User: A glycine, its backbone unshielded by any side chain, sits in the site this nanobody faces on a DUF5776 domain-containing protein from Levilactobacillus parabrevis.

The target sequence: MTYVYTKNVATTFKPFMIYAKQGLYRYSRPTFKKNQRLAYVKHQPRIKAQTFKVVGTAQSTKGRTRYLLADGSYVTARANFVANLYWQGKDYQKLRVINPKGTYEYKQPTFNKTKRATYLKKGTVVKVKRLVRHGYMTRYQLTNGHYLTGNKQWVSVK

The starting nanobody: QVQLVESGGGLVQAGGSLRLSCTASGYTSGITIMAWYRQAPGKERELVAAINKWGHTIYADSVKGRFTISRDNTKNTVSLQMDSLKPEDTAVYYCNALVHYGPSSPGPDFWGQGTQVTVSS

This is the structural model for those sequences.
């Protein structure tokens, strides 16, 4: 369930995940005044960056769109401050595993332990066949038929 | 787990007022957003109003100026004051709470059982 402010009767918002690309504040209201600041989110490298679930949007008094987060706070929607957590490109040729813990290939787009296949250590490069979606998450089908996460904290585009 | 109990529904004449109340129990420290939804027969459930922990409110256009959502975080209650009621406000009204377990762990939302509001002409 999600929250949407619109001029129409009711609309369904589709939640999505973002990460902080640089330092930013979380606010109690969509108009970003200093006395409305709740917390500073410090800059961190992408692998360690703070992530958030966006559950809605609201407008500031000047009409700027703000993201309503699942913790009830608001953050900027500006692309130089936040980005989708998942890679969205459909024409990528290769992905590289970047997370120190490595990751798994899966036999289907729904990831669970019973569907795990090959373990991929950090640094492994794999060839992509096509993009597949699973809710707000992207998966990349590999040329071997298995699926890999599109999460930017686990993989990078090569 | 969060349990939500609504009260205050009933029958009222057009132009009248009702106040709905909802009290949360259980894991209430994780509640971030409380809301009222409504569902009329044959229609999809729709957001009526929502309020975050710091008092910022969102309203459906159809109820702006007539309905007021408020929240008491110490009692874990959310209320909906409904004024200038119209027959089209007739619906089952549901309390909703969104829970947040951590920065990367958004939790589920929880629903009350609903309370009927009937506005006669």
């Amino acid at each position: 369930m999600t929250y949407v402010y619109t001029k129409n009767v009711a609309t369904t918002f589709k939640p999505f995940m973002i990460y902080a690309k640089q330092g930013l504040y979380r606010y109690s209201r969509p108009t970003f005044k200093k006395n409305q600041r709740l917390a500073y989110v410090k800059h961190q490298p992408r692998i360690k960056a703070q992530t958030f679930k966006v559950v809605g949007t609201a407008q500031s008094t000047k009409g700027r769109t703000r993201y309503l987060l699942a913790d009830g706070s608001y953050v900027t929607a500006r692309a130089n401050f936040v980005a989708n957590l998942y890679w969205q490109g459909k024409d990528y040729q290769k992905l590289r595993v970047i997370n120190p813990k490595g990751t798994y290939e899966y036999k289907q787009p729904t990831f669970n332990k019973t569907k795990r296949a090959t373990y991929l250590k950090k640094g492994t490069v794999v060839k992509v066949k096509r993009l597949v979606r699973h809710g707000y998450m992207t998966r990349y089908q590999l040329t071997n038929g298995h699926y890999l996460t599109g999460n930017k904290q686990w993989v990078s585009v090569k | 787990q969060v349990q939500l109990v609504e009260s205050g529904g009933g029958l009222v004449q057009a132009g009248g007022s009702l106040r709905l109340s909802c009290t949360a129990s259980g894991y209430t420290s994780g509640i971030t957003i409380m809301a009222w939804y409504r569902q009329a027969p044959g229609k999809e459930r729709e957001l009526v109003a929502a309020i975050n922990k710091w008092g910022h409110t969102i309203y459906a256009d159809s109820v702006k100026g007539r309905f007021t959502i408020s929240r008491d975080n110490t009692k874990n209650t959310v209320s909906l004051q409904m004024d200038s009621l119209k027959p089209e406000d007739t619906a089952v009204y549901y309390c909703n709470a969104l829970v947040h377990y951590g920065p990367s762990s958004p939790g589920p939302d929880f629903w009350g059982q609903g309370t009927q509001v009937t506005v006669s002409s």

How should I read the trials?

Advisor: Structures and outcomes are all computed by assessing modelled interfaces, with nothing measured. Numbering is sequential along each chain, not an antibody scheme. That glycine is target G72. Mutations are always in the binder, and each trial is compared with the parent, the best design so far.

User: T32 in CDR1 touches target A70 and D71 and hydrogen-bonds to A70's backbone. Would T32V improve predicted binding?

Advisor: No, it's a predicted setback. Valine keeps only D71, the pose shifts, and binder N52 and L98 lose some packing. The missing hydroxyl probably matters in this parent.

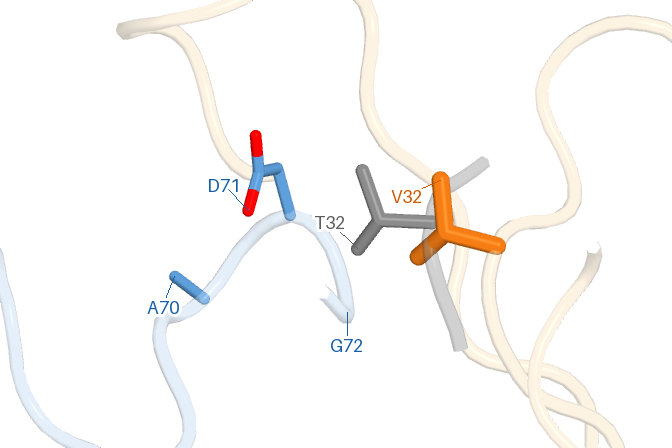
T32V beside target A70, D71 and G72, with the old side chain gray, the new one orange and target residues blue. In every panel, a dashed line is a polar contact in that particular model; some don't hold up in repeat predictions, and the text doesn't count them.

User: A50 in CDR2 grazes target Y3. How would you classify A50S?

Advisor: Neutral, as predicted. The pose shifts and serine finds no stable partner, suggesting little is at stake here. The parent stays.

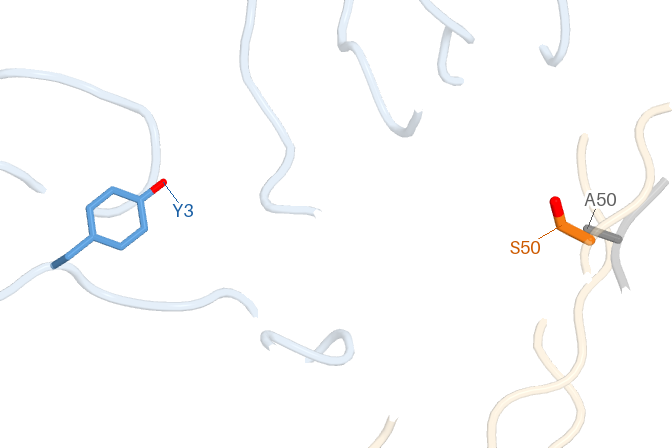
A50S beside target Y3.

User: L98 in CDR3 rests against target Y3, V55 and A70. If we make L98R, do we lose affinity?

Advisor: No, we're predicted to gain it, and this becomes the parent. Arginine keeps V55 and A70, presumably through its hydrocarbon stem, but sits near the likewise positive target K53. The pose shifts and binder S104 gains a hydrogen bond to target Q50. These contacts don't clearly explain the gain.

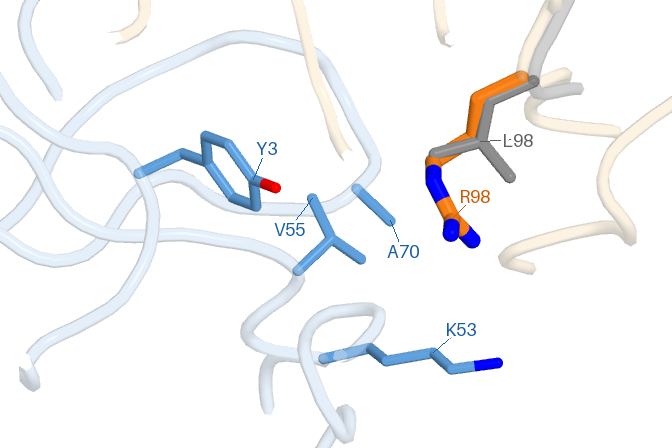
L98R with target Y3, K53, V55 and A70.

User: In CDR1, T28 has no stable contact, T32 holds target A70 and D71, and I33 touches L68 and G72. P106 in CDR3 touches target K53. Would T28I, T32V, I33L and P106Y together beat the parent?

Advisor: Yes, a predicted improvement, and all four carry forward. I28 remains unengaged, V32 again loses the hydrogen bond, and L33 keeps the same partners. Y106 spreads across target F52, K53 and A70. That broader coverage may help, but no mutation can be credited individually.

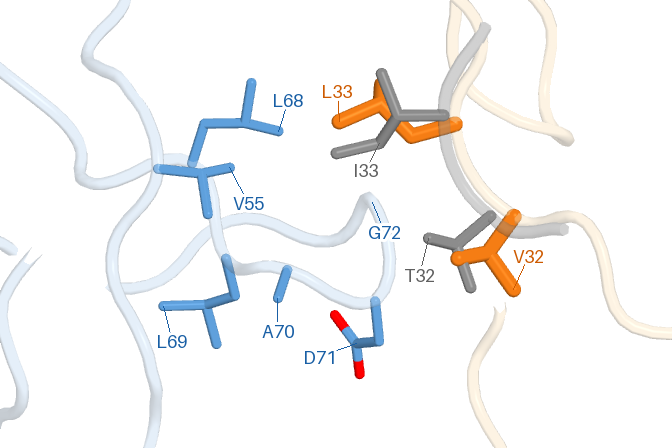
I33L and T32V near target L68, A70, D71 and G72.

User: Given that Y106 covers target F52, K53 and A70, how does Y106L classify?

Advisor: Strongly affinity-reducing in the prediction. Leucine keeps K53 and meets target M17 and Y136, but loses F52 and A70. Tyrosine's flat, polar-tipped ring probably fits this surface better than a branched chain.

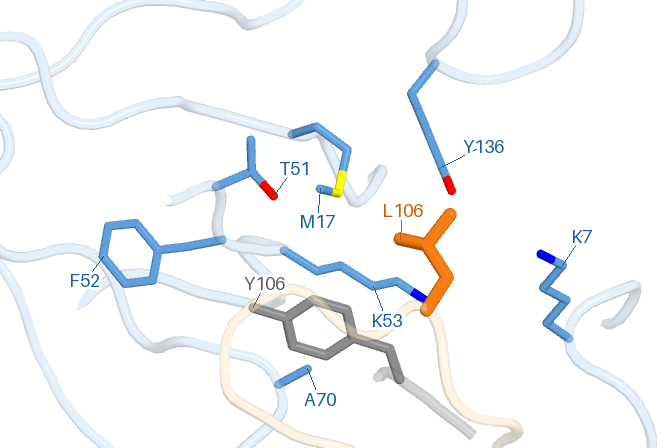
Y106L with target M17, F52, K53, A70 and Y136.

User: V32 touches target D71, and R98 touches V55 and A70. In CDR2, W54 contacts target S28, R29, L38 and S73, while G55 brushes R29. Do V32S, W54Y, G55L and R98L together cost affinity?

Advisor: Yes, predicted affinity falls sharply. No reliable pose emerges, so there are no new contacts to interpret and no way to apportion blame.

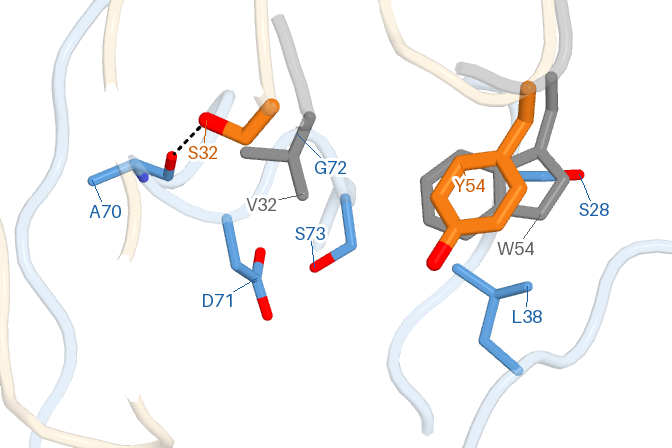
W54Y and V32S near target S28, L38, D71 and S73.

User: H56 in CDR2 lies against target R29, P30 and Y74, hydrogen-bonding to Y74. S104 bonds to target Q50, and V32 and R98 sit as before. Would V32H, H56D, R98V and S104Y improve on the parent?

Advisor: No, they're a large predicted setback, with the binder's placement uncertain. Disturbing all three loops may remove several supports at once.

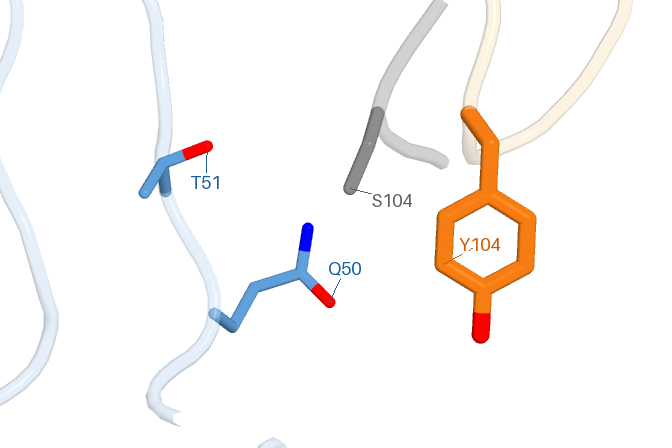
S104Y laid onto the parent's pose, near target Q50 and T51.

User: I58 in CDR2 skims target T57, A58, L68 and Y74, while V32, R98 and Y106 keep their partners. How would you classify V32T, I58L, R98I and Y106P together?

Advisor: Strongly affinity-reducing, by prediction. In a shifted pose, T32 bonds to the backbone of target A70 and D71, but L58 and I98 make only glancing contact and P106 retains just K53. Thinner CDR3 packing may outweigh the added hydrogen bonds.

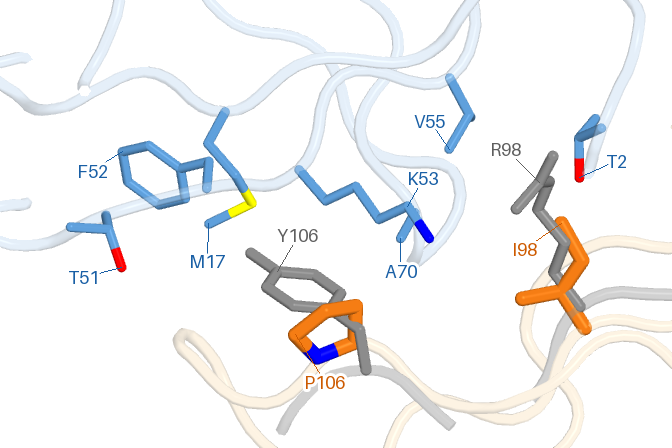
Y106P and R98I near target F52, K53, V55 and A70.

User: S29 in CDR1 has no lasting target contact. If we make S29F, do we lose affinity?

Advisor: No, predicted affinity rises, making this the parent. Phenylalanine has no lasting contact either. Binder W54 regains target G72, while binder E46 loses target T12. An effect on loop shape is possible, but the contacts leave the cause open.

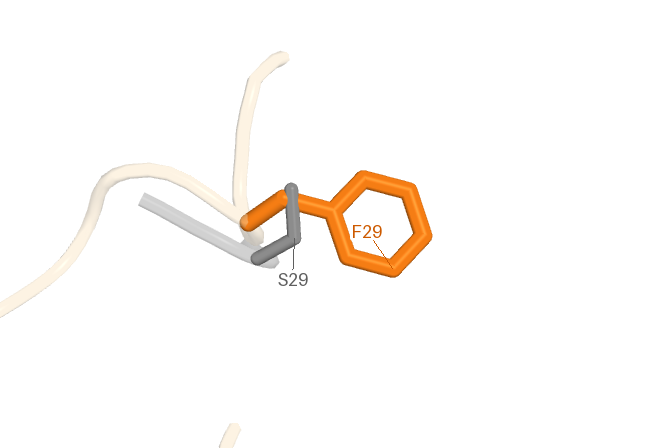
S29F, with no target residue close enough to draw.

User: N52 in CDR2 sits against target G72 and hydrogen-bonds to the backbone of S28 and G72. Would N52V be a better choice?

Advisor: No, it's a large predicted setback, without a dependable pose. Valine's side chain cannot hydrogen-bond, so the likely loss is the amide that ties CDR2 to two stretches of target backbone.

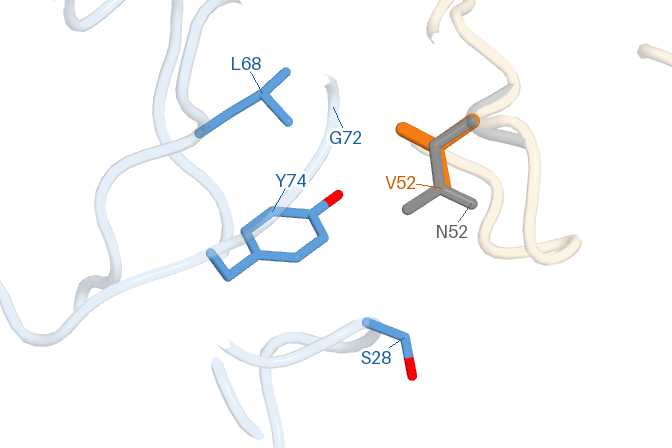
N52V laid onto the parent's pose, near target S28 and G72.

User: Y106 now covers target M17, F52 and K53 and bonds to T51's backbone. W54 covers target S28, L38, G72 and S73, with V32 and I58 as before. How do V32L, W54H, I58H and Y106T classify together?

Advisor: Strongly affinity-reducing in the model, with no trustworthy pose. Shrinking two large aromatic residues is a plausible cause, though neither change is isolated.

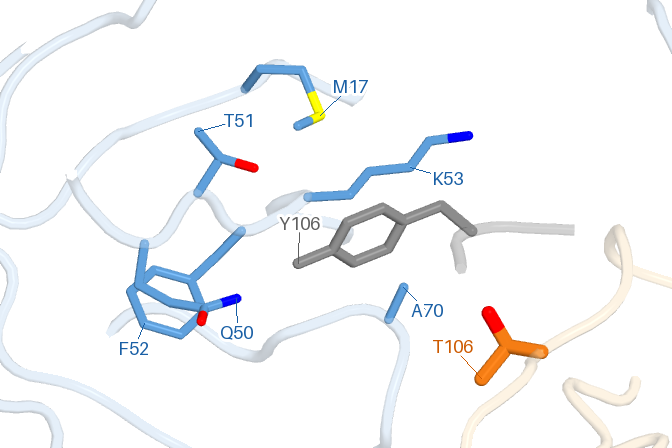
Y106T laid onto the parent's pose, near target M17, T51, F52 and K53.

User: S104 now only brushes target Q50. Does S104G cost affinity?

Advisor: No, predicted affinity is kept. Glycine brushes Q50 too, and binder P108 picks up target T6. The serine hydroxyl seems dispensable, but the parent stays.

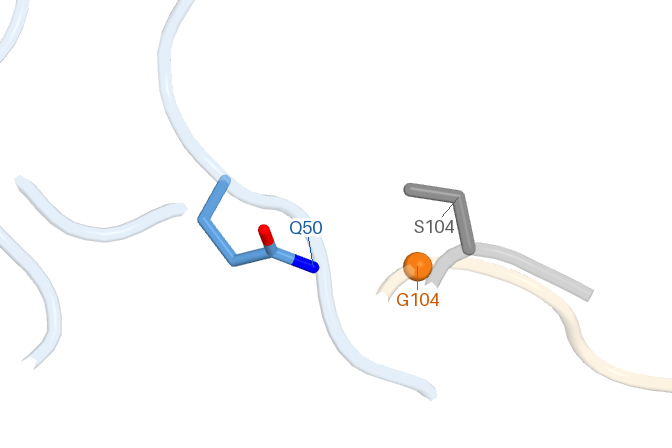
S104G beside target Q50.

User: R98 lies on target V55 and A70, close to K53's like charge. Would R98L alone improve the parent?

Advisor: No, it's a large predicted setback, and the pose becomes uncertain. Arginine outperforms leucine in both backgrounds, so its reach or polar tip may matter more than the nearby charge, though the contacts don't show how.

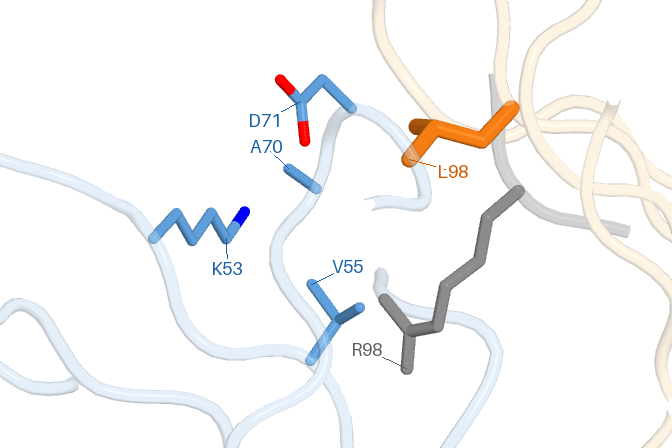
R98L with target K53, V55, A70 and D71.

User: L33 touches target L68 and G72, N52 and Y106 hold their backbone bonds, and S104 skims target Q50. How would you classify L33M, N52T, S104L and Y106F together?

Advisor: Strongly affinity-reducing, as computed, with no settled pose. Losing the asparagine amide and tyrosine hydroxyl could break those bonds, but the four effects can't be separated.

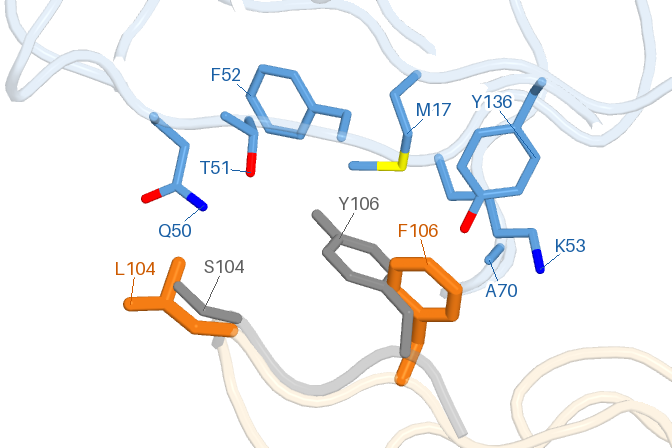
Y106F and S104L laid onto the parent's pose, near target Q50, T51, F52 and K53.

User: H56 touches target R29, P30 and Y74 and hydrogen-bonds to Y74. If we make H56Y, do we lose affinity?

Advisor: Yes, predicted affinity drops steeply. Tyrosine touches the same residues, but the hydrogen bond disappears and the binder adopts a different pose. Histidine's compact ring probably places a polar atom where tyrosine cannot.

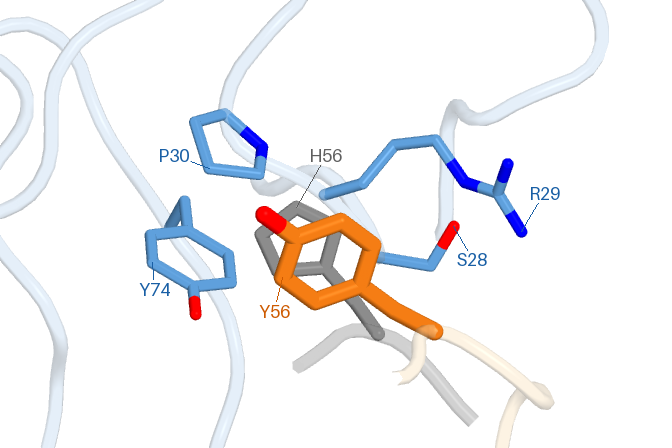
H56Y with target S28, R29, P30 and Y74.

User: Which design comes out best?

Advisor: The one carrying T28I, S29F, T32V, I33L, L98R and P106Y. It is predicted to bind far better than the start, with a confidently modelled interface.

Its sequence: QVQLVESGGGLVQAGGSLRLSCTASGYIFGIVLMAWYRQAPGKERELVAAINKWGHTIYADSVKGRFTISRDNTKNTVSLQMDSLKPEDTAVYYCNARVHYGPSSYGPDFWGQGTQVTVSS

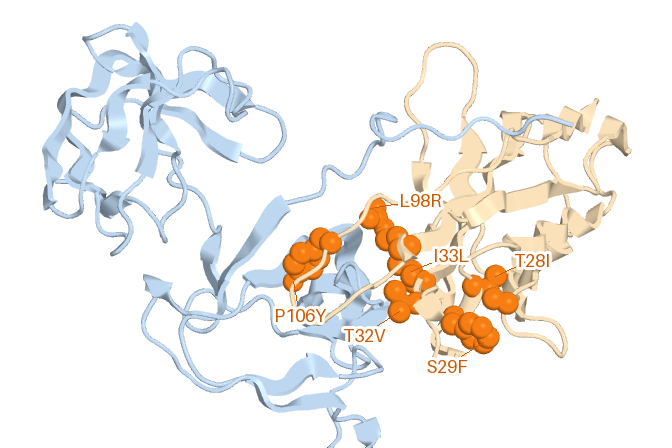
The final complex, with the target pale blue, the binder pale orange and side chains that differ from the start as orange spheres.

User: What does this target want from a binder?

Advisor: In CDR2, the predictions favor an amide at 52 for the backbone of target S28 and G72, and histidine at 56 for target Y74. Tryptophan at 54 covers target L38 and its neighbors, though it is never varied alone. In CDR3, they favor arginine at 98 over target V55 and A70, and tyrosine at 106 across M17, F52 and K53.

In CDR1, hydrophobic V32 and L33 meet target D71, L68 and G72, although T32V alone is unfavorable in the starting design. Phenylalanine at 29 is favored without stable contact. The framework contributes too, including a modelled salt bridge from binder E44 to target K14.

Small substitutions at binder positions 50 and 104 look tolerated. The predictions argue against valine at 52, tyrosine at 56, leucine at 98 or 106, and replacing several of these interface residues at once.